Engineer: The target is a bacterial molybdopterin synthase sulfur carrier subunit: MKITVKLFATLREGRGKIIEMECKEGKKIREILHDLKIEEKEVAILLKNGISSKMDVVPSCGDYLSIFPPVGGG

The starting binder is a nanobody, numbered sequentially rather than by an antibody scheme: DVQLVESGGGLVQPGGSLRLSCAASGFTFSSYAMGWFRQAPGKEREFIGSISSDGETKFYAVSEKGRFTISRDNSKNTLYLQMNSLRPEDTAVYYCAANRHIVLVGADYWGQGTLVTVSS

Co-folded model of the target and the binder:
Amino acid sequence: MKITVKLFATLREGRGKIIEMECKEGKKIREILHDLKIEEKEVAILLKNGISSKMDVVPSCGDYLSIFPPVGGG
Amino acid sequence: DVQLVESGGGLVQPGGSLRLSCAASGFTFSSYAMGWFRQAPGKEREFIGSISSDGETKFYAVSEKGRFTISRDNSKNTLYLQMNSLRPEDTAVYYCAANRHIVLVGADYWGQGTLVTVSS
Repeated sequence: MKITVKLFATLREGRGKIIEMECKEGKKIREILHDLKIEEKEVAILLKNGISSKMDVVPSCGDYLSIFPPVGGG
Repeated sequence: DVQLVESGGGLVQPGGSLRLSCAASGFTFSSYAMGWFRQAPGKEREFIGSISSDGETKFYAVSEKGRFTISRDNSKNTLYLQMNSLRPEDTAVYYCAANRHIVLVGADYWGQGTLVTVSS
């Protein structure tokens, strides 16, 4: 399975803006975040192909994830 | 004593290929994620790719556009980087790195580097 991960703001530090991931099929987005060392609390918006997604979702080959951090505490 | 020793660098013509190796010792290789970075003169160190401890998950900087393939052989404690379609801008010192987690943000151990020169 190959997917593209686009990172925003502080999540880019040490990781870059856009990375390609190659892994076994069946990996949940939560597990992908773990591989990237991104804690769930660091994610405010998660998009899959431009549409809001949940961390329990298993992406398909060719999917494009966009991950945005919180802008501030509330 | 942890050691990461890169090899396989050298002079290659544009369009050529090289395979870099990183021999690891002093830690349980199969428990560590591994990665490749490079640094050209006067530039910051640049992430190339990383591979999980079991070899099943890989990350690549999209800027490589599929020219590079990372792999590992846990029976030989060795990490590899296959580089194809080399260009003069690929000229850099290439570094092997190891971390308990996948190598994208910082690393616990670094090699000394191997020089790759792509002359045109």

Where do they meet?

Analyst: The binder's CDR2 and adjoining framework run along the target strand from Ile18 to Cys23, pairing backbone to backbone. CDR3 reaches the target's helix end at Asp35 and Leu36, and loop residues Gly14, Arg15 and Lys37. All structures and binding outcomes here are computed, not measured.

Engineer: What does F59Y do? In CDR2, Phe59 rests against the target's Ile19, Met21, Asp35 and Leu36.

Analyst: Computed binding goes up, making this variant the incumbent, the design to beat. Tyr59 keeps those contacts and hydrogen-bonds to Asp35, which probably helps. Elsewhere, binder His101 gains a hydrogen bond to the target's His34 backbone, and binder Glu56 trades its salt bridge with target Lys24 for a backbone hydrogen bond.

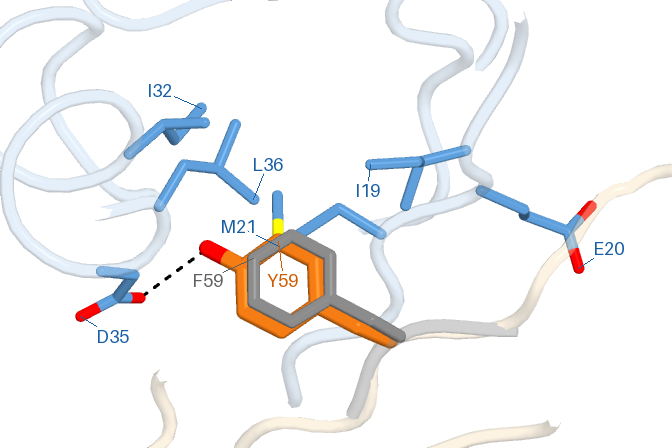
F59Y, with the old side chain gray, the new one orange, and target residues including Met21 and Asp35 blue. Dashes in these pictures mark polar contacts in a single prediction; the text counts only contacts that most of the models share.

Engineer: How about Y59L+V103A+V105L? Tyr59 has the contacts just described, while CDR3's Val103 and Val105 touch target Leu36 and Gly14, respectively.

Analyst: Computed binding rises, and all three swaps carry forward. Leu59 loses target Asp35 but keeps the hydrophobic Ile19, Met21 and Leu36. Ala103 still meets Leu36, and Leu105 spans target Gly14, Arg15 and Lys37. That longer reach may help, though this variant cannot separate the swaps.

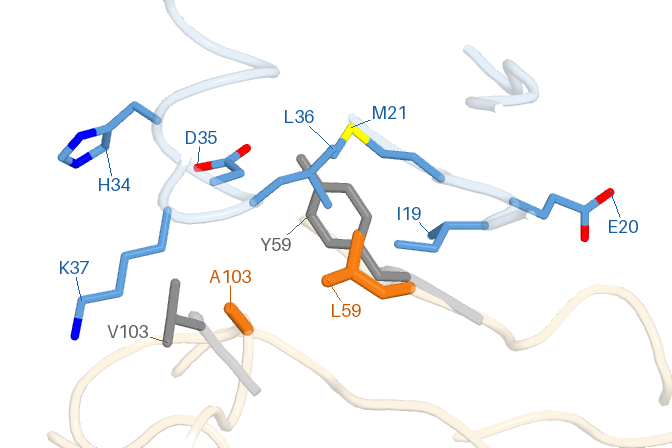
Y59L and V103A beside target Ile19, Met21, Asp35 and Leu36.

Engineer: And L105Q, replacing the leucine that lies against target Gly14, Arg15 and Lys37?

Analyst: That sends computed binding down. Gln105 only grazes the area. A polar amide probably sits less well than leucine against the carbon stretches of arginine and lysine.

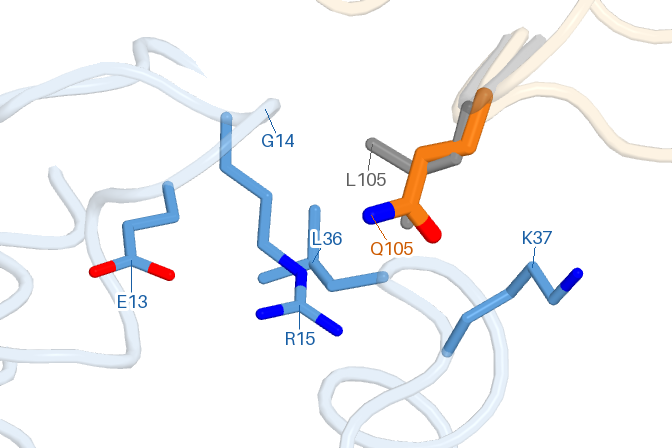
L105Q with target Gly14, Arg15 and Lys37.

Engineer: Binder Ala103 touches target Leu36. What happens with A103D?

Analyst: Computed binding falls steeply, and no reliable bound arrangement emerges. Plausibly, a carboxylate is unwelcome beside hydrophobic Leu36 and the target's acidic Asp35.

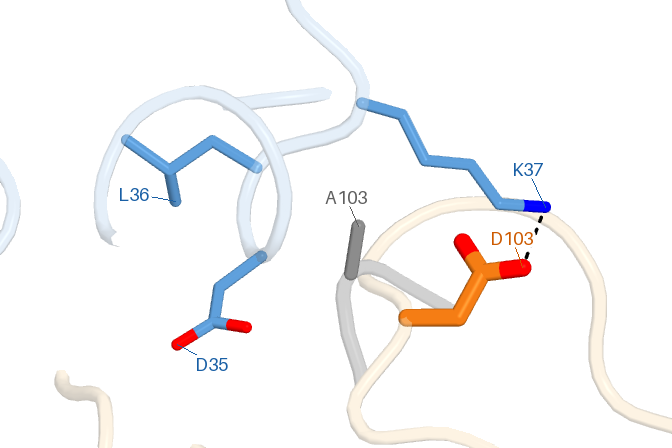
A103D near target Asp35, Leu36 and Lys37.

Engineer: What about L104M? In the incumbent, this CDR3 leucine has no consistent contact with the target.

Analyst: Computed binding goes up, so Met104 joins the incumbent. It makes no lasting contact either, leaving the gain unexplained.

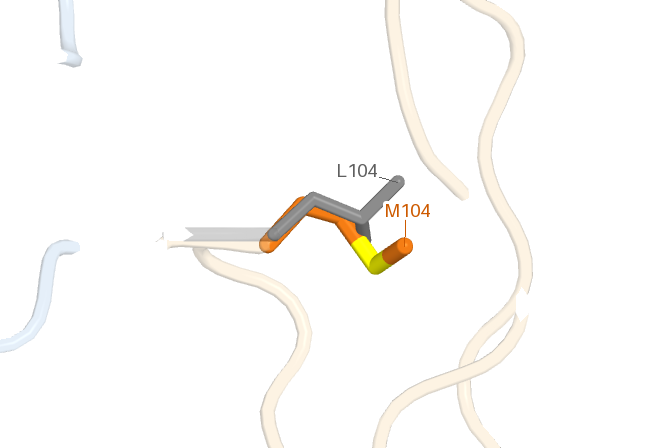
L104M, with no target residue close enough to draw.

Engineer: In CDR2, Glu56 leans on target Lys24. Does E56D matter?

Analyst: Computed binding is about level, and Glu56 stays. Asp56 forms a salt bridge with Lys24, but the cost of shedding water may cancel that attraction.

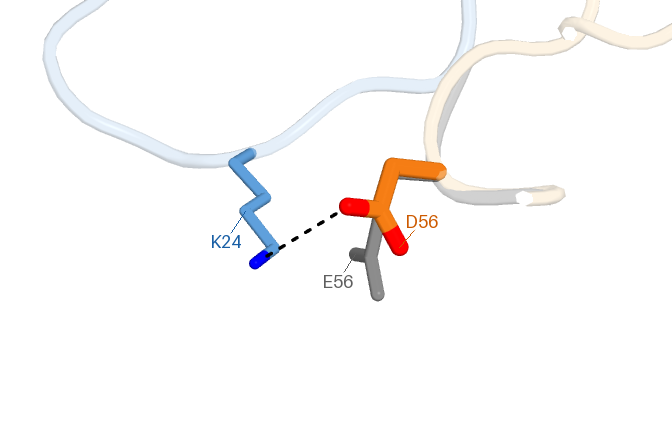
E56D next to target Lys24.

Engineer: CDR3's Ile102 sits against target Asp35. How does I102W fare?

Analyst: There is a large drop in computed binding. The binder has no dependable placement, so I can only infer that the bulky indole is hard to accommodate at the helix end.

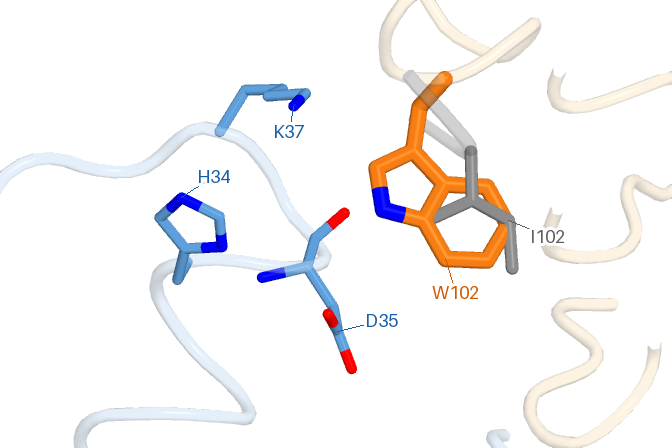
I102W with target His34, Asp35 and Lys37.

Engineer: Take E56D+L59F+N99D. Glu56 touches target Lys24, Leu59 covers target Ile19, Met21 and Leu36, and CDR3's Asn99 has no regular partner on the target.

Analyst: Computed binding goes down. Asp56 makes its salt bridge, Phe59 adds contact with target Asp35, and Asp99 remains unengaged. Since E56D alone is neutral, suspicion falls on the other two swaps.

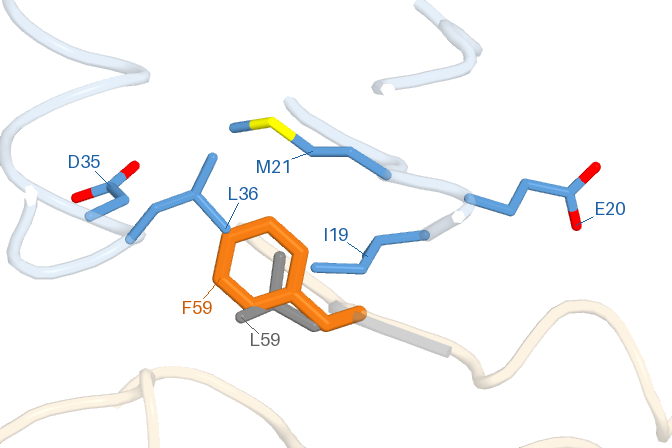
L59F among target Ile19, Met21, Asp35 and Leu36.

Engineer: What of K58R+H101N+I102N? CDR2's Lys58 pairs its backbone with target Glu22. His101 hydrogen-bonds to the target's His34 backbone and touches Asp35 and Lys37, while Ile102 meets Asp35.

Analyst: Computed binding drops sharply. Arg58 keeps the pairing and adds a salt bridge to Glu22, but neither asparagine holds on to the target, and neighbouring CDR3 contacts rearrange. Losing that grip on the helix probably outweighs the new charge pair.

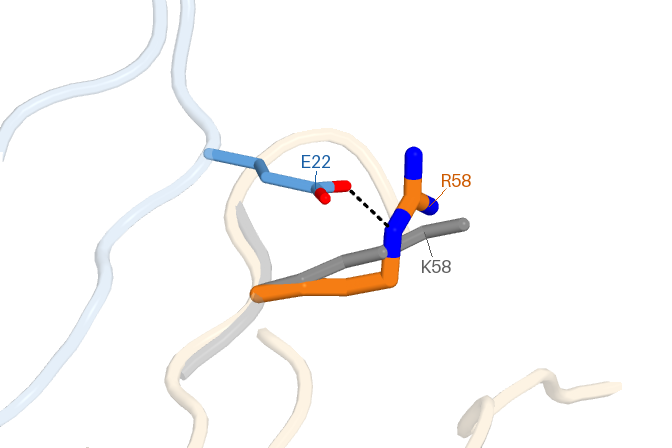
K58R beside target Glu22.

Engineer: And H101Q alone, changing the histidine that meets target His34, Asp35 and Lys37?

Analyst: It takes computed binding far down. Gln101 retains only Lys37. Glutamine can donate hydrogen bonds, but apparently lacks the ring's geometry for reaching the His34 backbone while lying against Asp35.

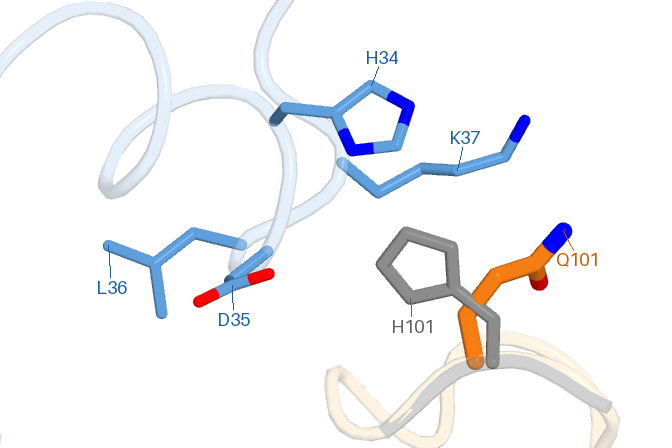
H101Q with target His34, Asp35 and Lys37.

Engineer: What does L59F do by itself, where leucine covers target Ile19, Met21 and Leu36?

Analyst: Computed binding goes down a long way. Phe59 adds target Asp35, but the binder's framework Val62 loses its backbone hydrogen bond to target Ile18. The ring may disturb the strand pairing without offering tyrosine's compensating hydrogen bond. Why the loss is milder alongside E56D+N99D is unclear.

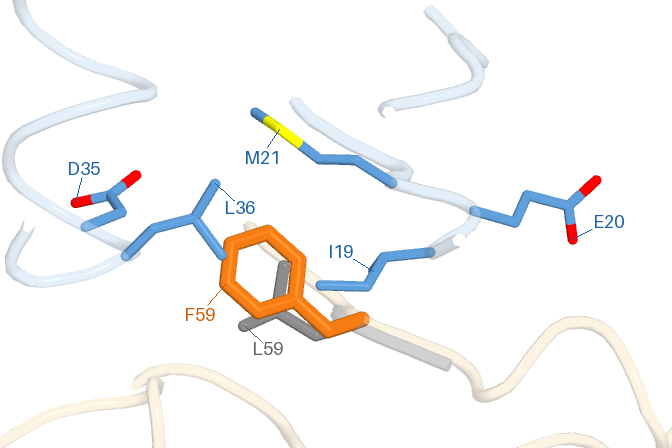
L59F against target Ile19, Met21, Asp35 and Leu36.

Engineer: How about L105V, restoring the original residue where leucine touches target Gly14, Arg15 and Lys37?

Analyst: The fall in computed binding is large. Val105 reaches only Gly14. This isolates one of the earlier combined swaps and suggests that leucine's extra length matters.

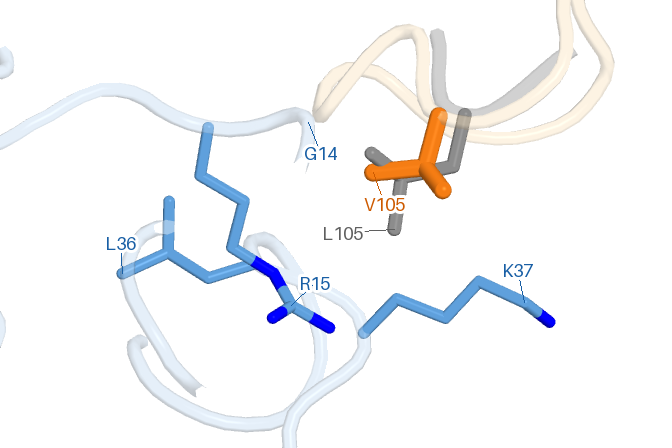
L105V near target Gly14, Arg15 and Lys37.

Engineer: Consider E56Q+L59H+H101T. On the target, Glu56 meets Lys24, Leu59 the hydrophobic patch around Met21, and His101 the helix end.

Analyst: Computed binding plunges, with no trustworthy complex to inspect. A polar ring on the patch and the removal of His101 could both contribute, but no single swap can be blamed.

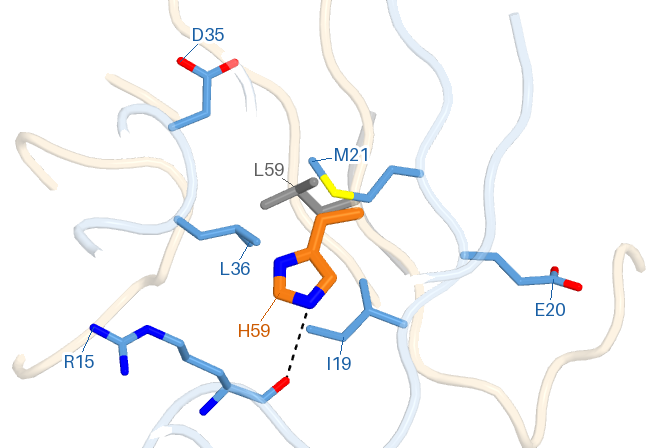
L59H with target Ile19, Met21 and Leu36.

Engineer: And T57E+H101S+I102Y? CDR2's Thr57 touches target Cys23 and hydrogen-bonds to Lys27. His101 engages target His34, Asp35 and Lys37, and Ile102 touches Asp35.

Analyst: Computed binding declines. Glu57 gains a salt bridge to target Lys27 and a hydrogen bond to the Lys24 backbone, but sits near the like-charged Asp35. Tyr102 hydrogen-bonds to Asp35, while Ser101 merely brushes Asp35 and Lys37. The new bonds may not repay the repulsion and the missing histidine.

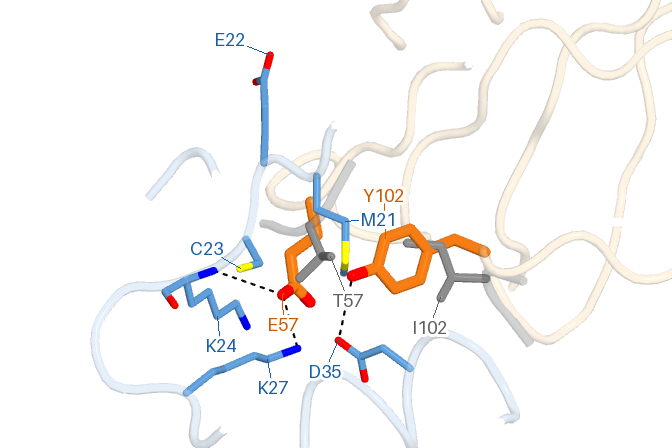
T57E and I102Y with target Cys23, Lys24, Lys27 and Asp35.

Engineer: What about H101P, at the histidine bonded to target His34 and resting on Asp35 and Lys37?

Analyst: Computed binding goes down heavily. Pro101 keeps only Lys37, and although binder Met104 picks up target Arg15 and Ile19, other contacts slip. Proline cannot donate a hydrogen bond and probably reshapes the loop.

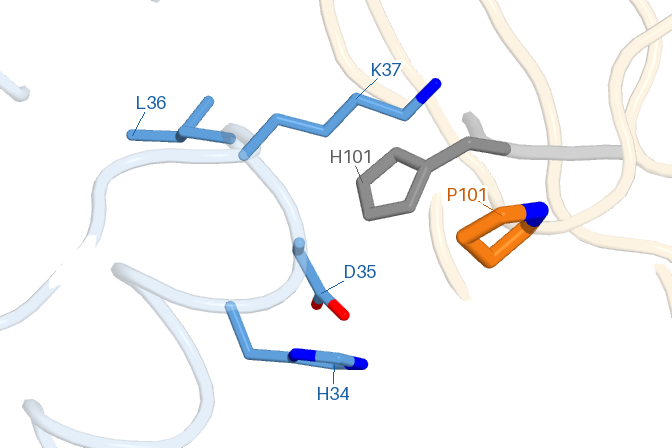
H101P beside target His34, Asp35 and Lys37.

Engineer: And I102Y on its own, replacing the isoleucine against target Asp35?

Analyst: Computed binding ends up far lower, and the binder's position is uncertain. As with tryptophan, bulk may be the trouble. Tyrosine does find a place alongside T57E+H101S, so its fit seems to depend on its surroundings.

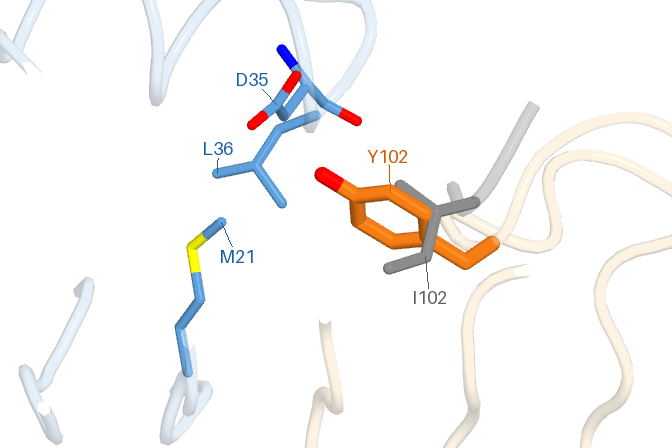
I102Y near target Met21, Asp35 and Leu36.

Engineer: Which design comes out best overall?

Analyst: The incumbent carrying F59L+V103A+L104M+V105L, with a confidently predicted interface and computed binding far above the start: DVQLVESGGGLVQPGGSLRLSCAASGFTFSSYAMGWFRQAPGKEREFIGSISSDGETKLYAVSEKGRFTISRDNSKNTLYLQMNSLRPEDTAVYYCAANRHIAMLGADYWGQGTLVTVSS

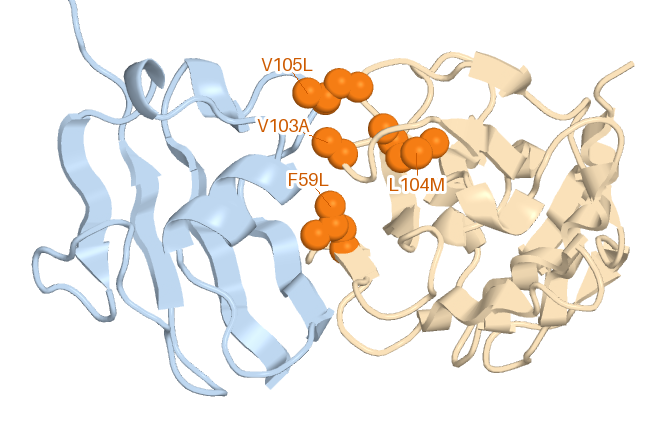
The final complex, with the target pale blue, the binder pale orange, and side chains changed from the start as orange spheres.

Engineer: So what does this target want from a binder?

Analyst: The predictions favor backbone pairing of binder Lys58, Tyr60 and Val62 with target Glu22, Glu20 and Ile18, plus leucine at binder position 59 on the adjacent hydrophobic patch. In CDR3, they favor histidine at 101 for the target's His34 backbone, isoleucine at 102 against Asp35, a small nonpolar residue at 103 against Leu36, and leucine at 105 spanning Gly14, Arg15 and Lys37. Methionine is preferred at 104, for no evident reason.

They disfavor phenylalanine at 59, replacing His101, large aromatics at 102, aspartate at 103, and a shorter or polar residue at 105. Added salt bridges from CDR2 bring no net predicted gain in any variant that forms them.